The target was the 3-hydroxyacyl-[acyl-carrier-protein] dehydratase FabZ from Brucella abortus: MSDDNQTKLEAADIQALLAVLPHRYPFLLIDRIVDIDGDVSATGIKNVTINEPHFTGHFPENPIMPGVLIVEAMAQTAGAISLLQRKTGRPGVVYFMTIDNAKFRRPVVPGDRLLLYVKKIKQRANISKYECVAEVDGVKVAEAEVAAMISVADENL

The starting binder was a nanobody of 115 residues: QLQLVESGGGLVQAGGSMRLSCAASRNIEDDQVGWHRQAPGKQRELVAKIFNSFTKYADSVKGRFTISRDNTKNTVYLQMNSLKVEDTAVYYCAAREQEGNRTYWGQGTQVTVSS

This is the structural model for those sequences.
């Protein structure tokens, strides 16, 4: 779809993310989302910094972002665009159903800017499945397929 | 080693269309594959790339160019529509090898857009 003849693609800053995601420090991992196409696709952005608490243990002499947290950041990106479309005015509930085909291609370190590409590939009721790829400097560093249950307070809290 | 062979370049009038092909010597499904271009006197720039099911485009070509991949033929395509004189450049296919972190380049194909 051409952006020249359509409404400008949406972006979400940290205040928009805090309004829809329940995650908070130290587990809210994404800083903003750009190139939002409804709940279908988007690009999340995480600035990886030395001040993050997981680097105290992972690893004390060799800080490397844990691969599972890269997957979590991709899932937060997908969950955020799904929740933004619901427009409930309050944070939803997001939890994993499956993580499939996870691959970790390159280490991610403090100083990296992590781009988190997500695209919906399947939906059934309140469960959505997304293909996810993470990049640093245009190089693929991780990928996975994540399925998550996404609900609001009146749907089974 | 990975070899990339571009085809489909040539001369086209402004407003016209052209499709470039990049044939790879092996399966490139896991690689990041893209098209770059270099106009005279300018630096080489990314035009489009495809990785997994995702695509990314330079702002100057969004809505006019489409990258696609046929993994059964180990081939990546660049469909270029509504061509402009400023699209004139040598177009290079590039693939970034996932396992070895090496980038392979084709020899390039000239695209010339006349007014």
């Amino acid at each position: 779809m051409s952006d020249d003849n359509q409404t400008k693609l949406e972006a979400a800053d940290i205040q928009a993310l805090l309004a829809v995601l329940p995650h908070r420090y130290p587990f809210l991992l994404i800083d903003r989302i750009v190139d939002i196409d409804g709940d279908v696709s988007a690009t999340g952005i995480k600035n990886v910094t030395i001040n993050e608490p997981h680097f105290t243990g992972h690893f004390p002499e060799n800080p490397i972002m844990p691969g599972v947290l890269i997957v979590e950041a991709m899932a937060q990106t997908a969950g955020a665009i799904s929740l933004l479309q619901r427009k409930t005015g309050r944070p939803g509930v997001v939890y994993f159903m499956t993580i499939d085909n996870a691959k970790f291609r390159r280490p991610v370190v403090p100083g990296d800017r992590l781009l988190l590409y997500v695209k919906k590939i399947k939906q059934r009721a309140n469960i959505s499945k997304y293909e996810c790829v993470a990049e640093v400097d245009g190089v693929k560093v991780a990928e996975a397929e994540v399925a998550a249950m996404i609900s609001v307070a009146d749907e089974n809290l | 080693q990975l070899q990339l062979v571009e085809s489909g370049g040539g001369l086209v009038q402004a407003g016209g269309s052209m499709r470039l092909s990049c044939a790879a010597s092996r399966n490139i499904e896991d690689d990041q594959v893209g098209w770059h271009r270099q106009a005279p006197g300018k630096q080489r720039e990314l035009v489009a790339k495809i990785f997994n099911s995702f695509t990314k485009y330079a702002d100057s070509v969004k809505g006019r160019f489409t990258i696609s991949r046929d993994n059964t033929k180990n081939t990546v395509y660049l469909q270029m529509n509504s061509l402009k004189v400023e699209d004139t450049a040598v177009y290079y296919c590039a693939a970034r090898e996932q396992e070895g972190n090496r980038t392979y380049w084709g020899q390039g194909t000239q695209v010339t857009v006349s007014s």

The site lay on target strands carrying Tyr117, Lys119, Glu131, Val133, Glu135 and Lys140, with Arg105, Arg106, Asp137 and Gly138 in nearby loops. The nanobody set CDR2 against the strands, CDR1 near target Lys140, and CDR3 by the two arginines. Numbering runs sequentially along each chain and follows no antibody scheme. All structures and binding effects here were a prediction model's presumably reasonable guesses, not measurements.

## Design 1: S53Q+F54Y+R96F

With S53Q+F54Y+R96F, predicted binding was greatly reduced from the start. Binder Ser53 had hydrogen-bonded to target Lys119 and Glu131, Phe54 had rested on the strands, and Arg96 had touched target Val139. The variant could not be placed reliably, and no single substitution could take the blame. The start remained the current lead.

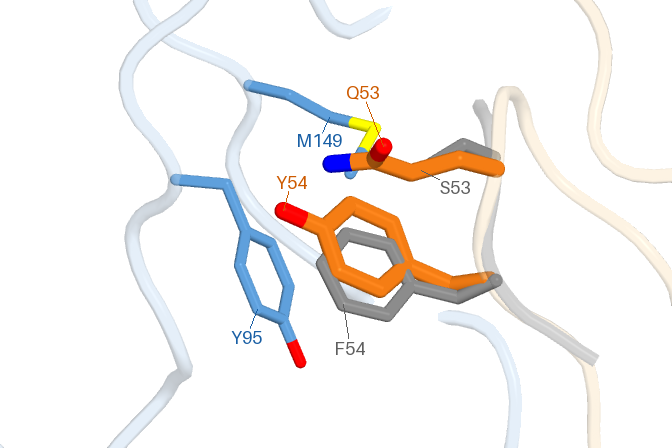
F54Y and S53Q near target Tyr95 and Met149, with the old binder laid onto the new pose, old side chains gray, new ones orange and target residues blue. Each close-up shows one of several predicted models, with close polar atoms joined by dashes; only those that persist from model to model count as bonds in the text.

## Design 2: N101D

N101D left predicted binding about unchanged and was not kept. The binder's hydrogen bond to target Arg106 became a salt bridge, while its Gln98 lost contact with target Arg105. Perhaps the new charge pair only repaid the cost of shedding water.

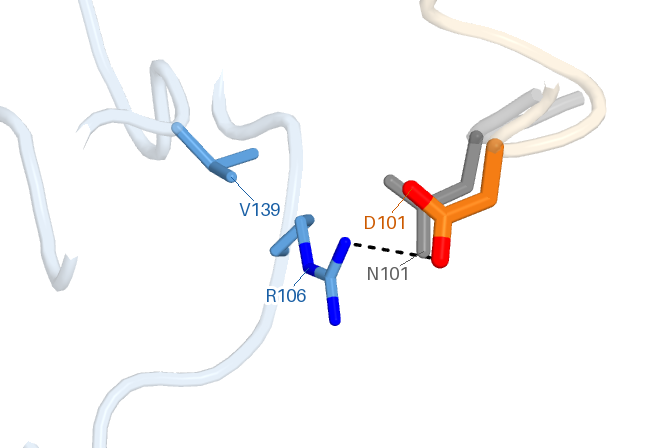
N101D beside target Arg106 and Val139.

## Design 3: Q32W+F54M+Q98Y

Computed binding went down sharply with Q32W+F54M+Q98Y, which was dropped. Both binder glutamines had hydrogen-bonded to the target backbone, something bulky rings might struggle to reproduce, and position 54 lost its ring at the same time. No dependable pose emerged to separate these effects.

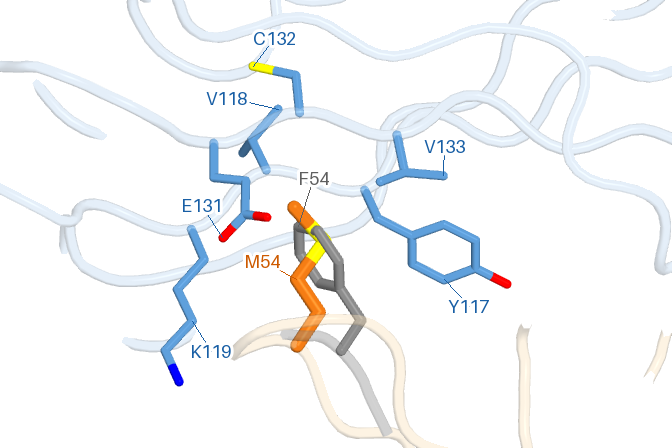
F54M among target Tyr117, Lys119, Glu131 and Val133.

## Design 4: N52R

N52R was expected to hurt badly, so the current lead stood. Binder Asn52 had sat against target Val133 and hydrogen-bonded to Lys140 and Glu143. With arginine the pose became uncertain, plausibly because a long cation could not replace a short amide linking opposite charges.

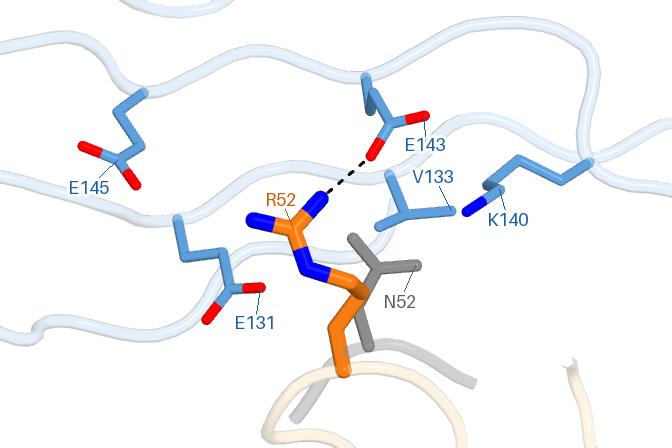
N52R with target Val133, Lys140 and Glu143.

## Design 5: F51L

Predicted affinity rose with F51L, which became the current lead. The phenylalanine had lain against target Tyr117, Val133 and Glu135, whereas leucine met Val133 and Lys140. Binder Asp30 traded a backbone hydrogen bond to target Lys140 for a salt bridge, though it also approached the like-charged Glu143. A smaller hydrophobic side chain may have let the loops settle more comfortably.

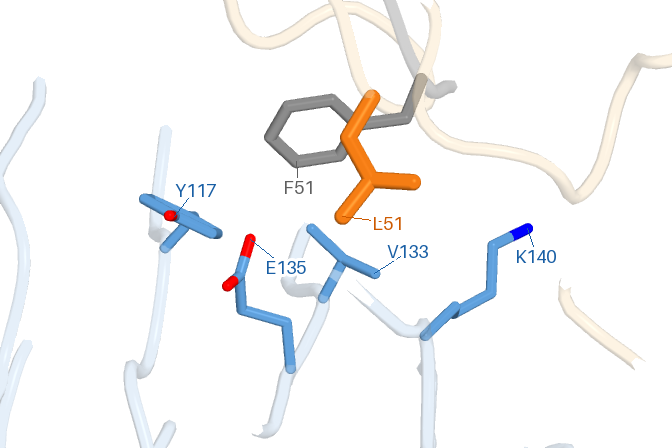
F51L against target Tyr117, Val133, Glu135 and Lys140.

## Design 6: R96I+Q98A+G100T

R96I+Q98A+G100T made little difference to computed binding and was set aside. These binder positions gave up hydrogen bonds to target Asp137, Arg106 and Lys140, while isoleucine kept contact with Val139. Either those bonds mattered little or gains elsewhere compensated, such as a salt bridge from binder Lys49 to target Glu135.

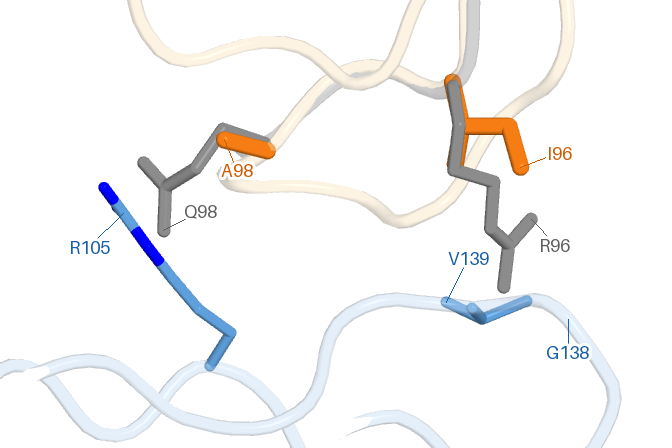
R96I and Q98A near target Arg105, Gly138 and Val139, with the old binder laid onto the new pose.

## Design 7: F54Y

Predicted affinity held steady with F54Y alone, and phenylalanine stayed. It had touched target Tyr117, Val118, Lys119, Glu131 and Val133. Tyrosine kept the Tyr117 contact and added a hydrogen bond to target Thr43, apparently a fair exchange for the broader packing.

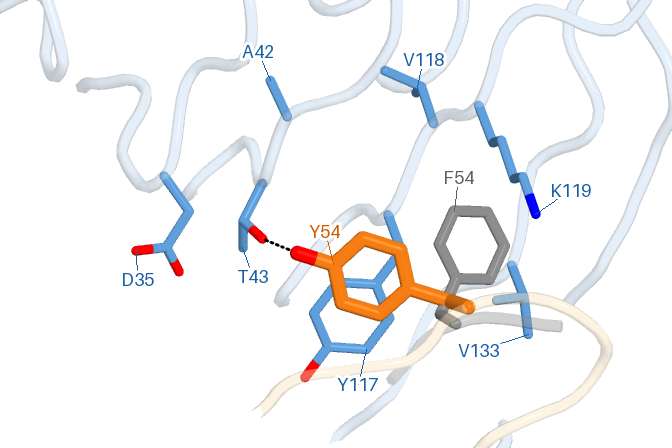
F54Y with target Thr43, Tyr117, Lys119 and Val133.

## Design 8: F54M

With F54M alone, predicted affinity fell steeply, and the substitution was discarded. Methionine reached most of the same target residues, but the pose shifted and binder Asp30 lost its salt bridges to target Arg105 and Lys140. A flat, rigid ring may seat the nanobody on these strands in a way that a flexible chain cannot.

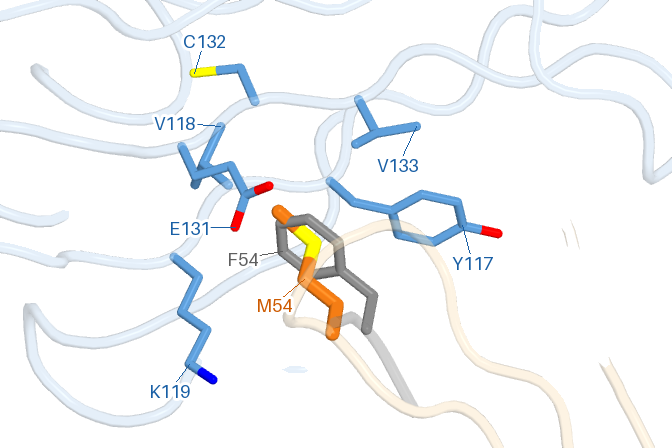
F54M against target Tyr117, Val118, Lys119, Glu131 and Cys132.

## Design 9: E97S+Q98A+G100T

E97S+Q98A+G100T was expected to help slightly, and all three joined Leu51 in the current lead. Binder Ser97, like the glutamate before it, only grazed the target. Ala98 kept a backbone hydrogen bond to target Arg106 but lost the bond to Lys140, and binder Thr100 made no lasting contact where glycine had bonded to Arg106. These contacts did not explain the gain.

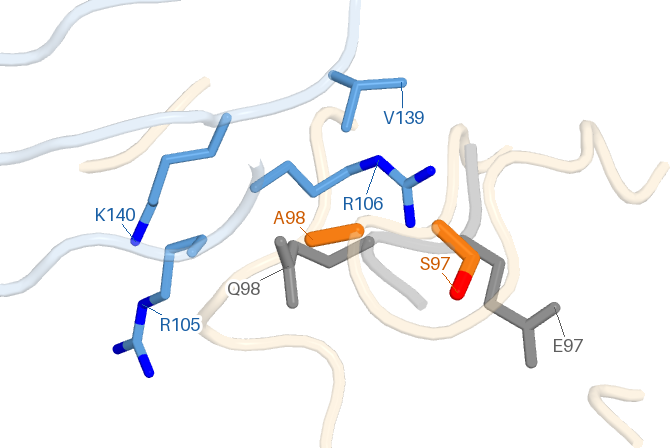
Q98A and E97S near target Arg105, Arg106, Val139 and Lys140.

## Design 10: R96I

Predicted binding was essentially unchanged by R96I, which was not adopted. Isoleucine still touched target Gly138 but lost arginine's contact with Val139 and its hydrogen bond to the Asp137 backbone. That bond therefore looked dispensable, although a new salt bridge between binder Lys62 and target Asp4 may have compensated.

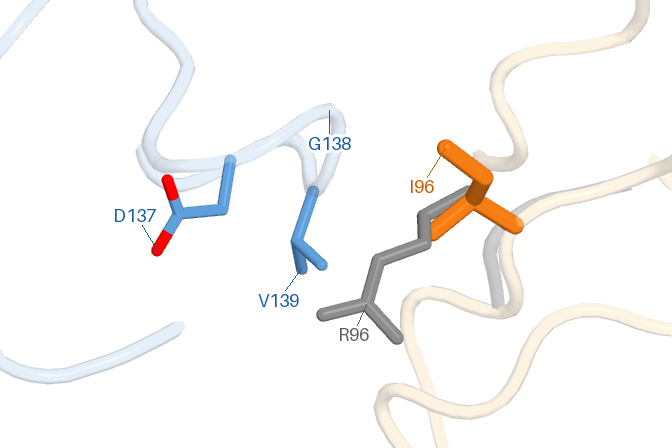
R96I beside target Asp137, Gly138 and Val139.

## Design 11: R96K

R96K was expected neither to help nor to hurt, so arginine remained. Lysine preserved the positive charge, the bond to the target's Asp137 backbone and the contact with Val139. Together with the isoleucine result, this suggested a tolerant position.

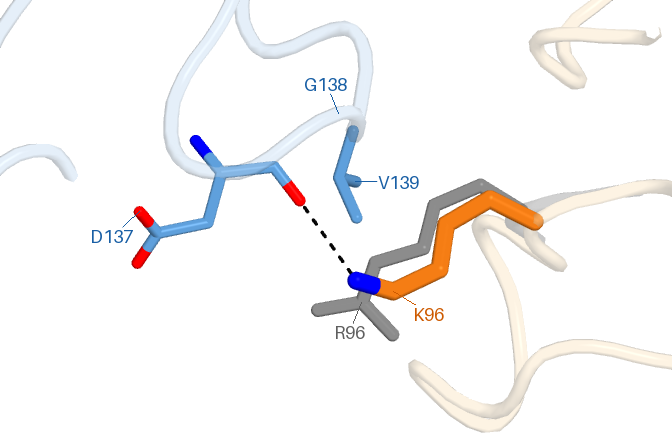
R96K beside target Asp137, Gly138 and Val139.

## Design 12: A98Q

Restoring glutamine with A98Q left computed binding level, and alanine stayed. The longer side chain added a hydrogen bond to the target's Arg105 backbone and lay against Arg105, Val139 and Lys140. The extra contacts brought no evident benefit, perhaps because immobilizing a flexible side chain has its own cost.

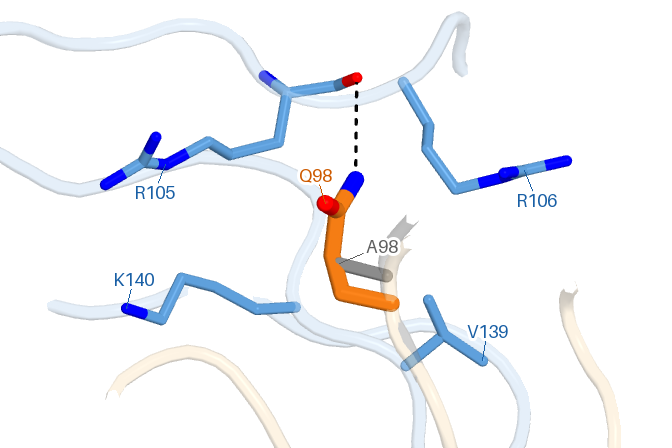
A98Q with target Arg105, Arg106, Val139 and Lys140.

## Design 13: Q32Y+L51F+S53H

Q32Y+L51F+S53H greatly reduced predicted binding and went no further. Yet binder Tyr32 still hydrogen-bonded to target Glu135, and binder His53 to target Glu131. Target Lys140 lost both its contact with binder position 51 and its salt bridge to binder Asp30. Giving up leucine probably contributed, and three larger side chains may have crowded the interface, but their shares could not be separated.

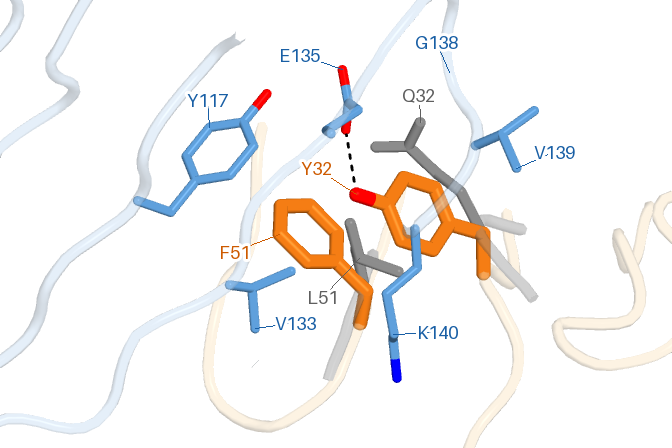
Q32Y and L51F among target Tyr117, Val133, Glu135, Gly138 and Lys140.

## Design 14: K49H

Computed binding went down with K49H, so lysine was retained. It had only brushed target Tyr117 and Glu135, and histidine made no persistent contact. However, binder Gln32 lost its hydrogen bonds to target Glu135 and Gly138, suggesting that the lysine supported this polar network indirectly.

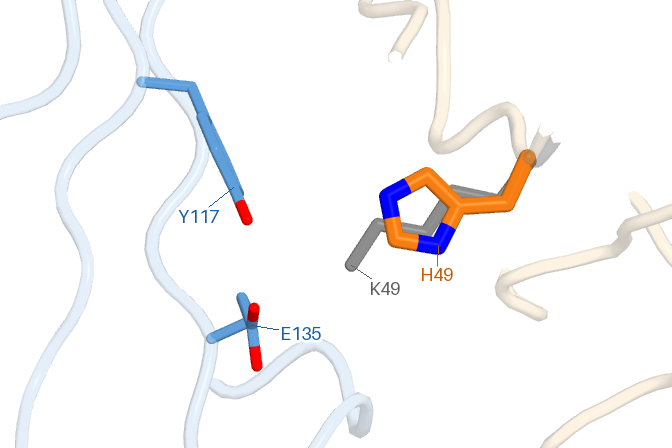
K49H near target Tyr117 and Glu135.

## Design 15: N101A

Predicted affinity rose slightly with N101A, which was carried into the current lead. Asparagine had leaned on target Arg106, whereas alanine hardly reached it. Binder Glu99 gained a backbone hydrogen bond to that arginine, and binder Asp30 and Leu51 added packing on target Lys140 and Glu135, respectively. Trimming the side chain may have given its neighbors room to adjust.

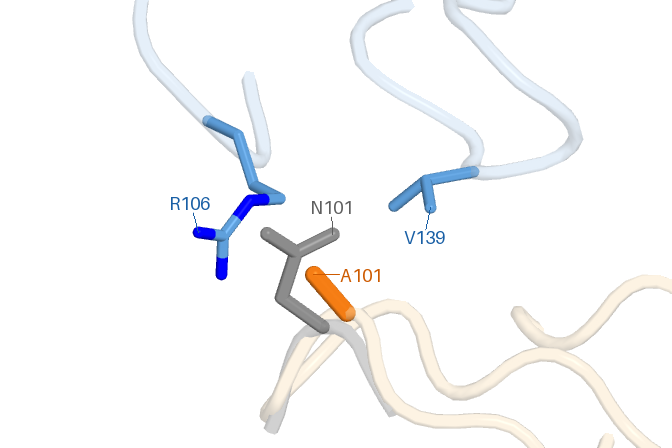
N101A beside target Arg106 and Val139.

## Design 16: L51Q

L51Q was expected to hurt severely and was rejected. Leucine had by now nestled among target Tyr117, Val133, Glu135 and Lys140, but glutamine yielded no trustworthy pose. An amide was presumably a poor match for a surface of ring, valine and side-chain carbon atoms.

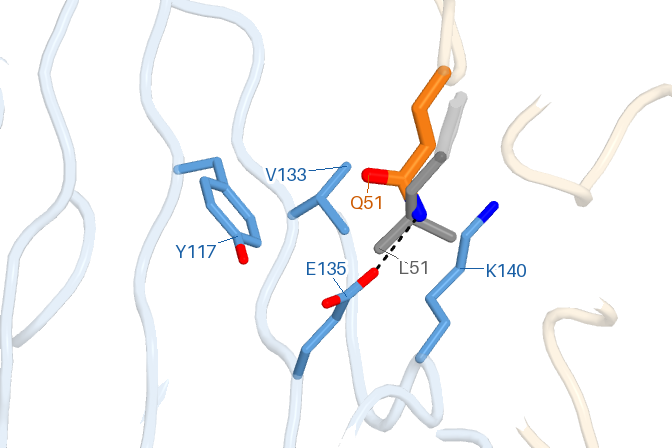
L51Q with target Tyr117, Val133, Glu135 and Lys140.

## Design 17: F54R

With F54R, computed binding fell far below that of the current lead, which stayed in place. The ring had spanned the target strands from Tyr117 to Val133, and with arginine no convincing pose was found. Losing aromatic packing was a likely cause, possibly compounded by positive charge near target Lys119.

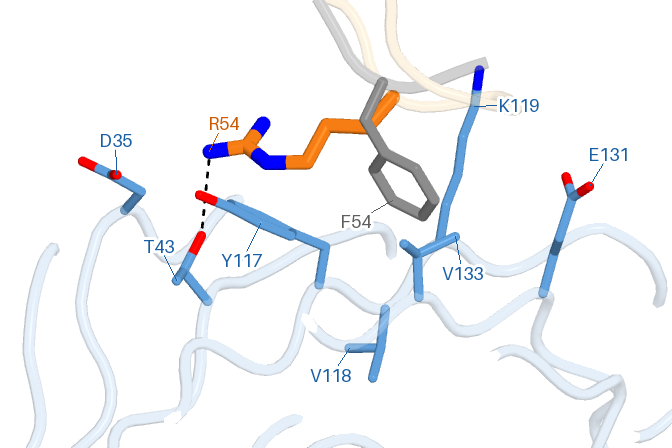
F54R with target Tyr117, Lys119, Glu131 and Val133.

## What the predictions favored

The best design overall was design 15, carrying F51L+E97S+Q98A+G100T+N101A: QLQLVESGGGLVQAGGSMRLSCAASRNIEDDQVGWHRQAPGKQRELVAKILNSFTKYADSVKGRFTISRDNTKNTVYLQMNSLKVEDTAVYYCAARSAETARTYWGQGTQVTVSS

Its predicted binding was greatly improved over the start, and its interface was modelled with confidence.

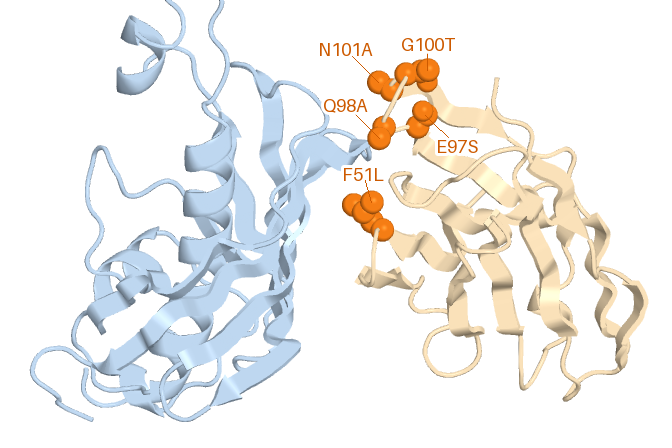
The whole final complex, with the target pale blue, the binder pale orange and side chains that differ from the start as orange spheres.

The predictions favored a binder anchored by CDR2 on the target strands around Tyr117 and Val133. That meant a hydrophobic residue at binder position 51, leucine ahead of phenylalanine, and an aromatic ring at 54, either phenylalanine or tyrosine. Between them, small polar Asn52 bonded to target Lys140 and Glu143, and Ser53, never changed alone, to target Lys119 and Glu131. In CDR1, Asp30 paired with target Arg105 and Lys140, while Gln32 held the target's Gly138 backbone, apparently supported by binder Lys49.

CDR3 was more forgiving, accepting several side chains at 96 and 98 and mildly preferring alanine at 101. The predictions argued against glutamine at binder position 51, arginine at 52, methionine or arginine at 54, and histidine at 49.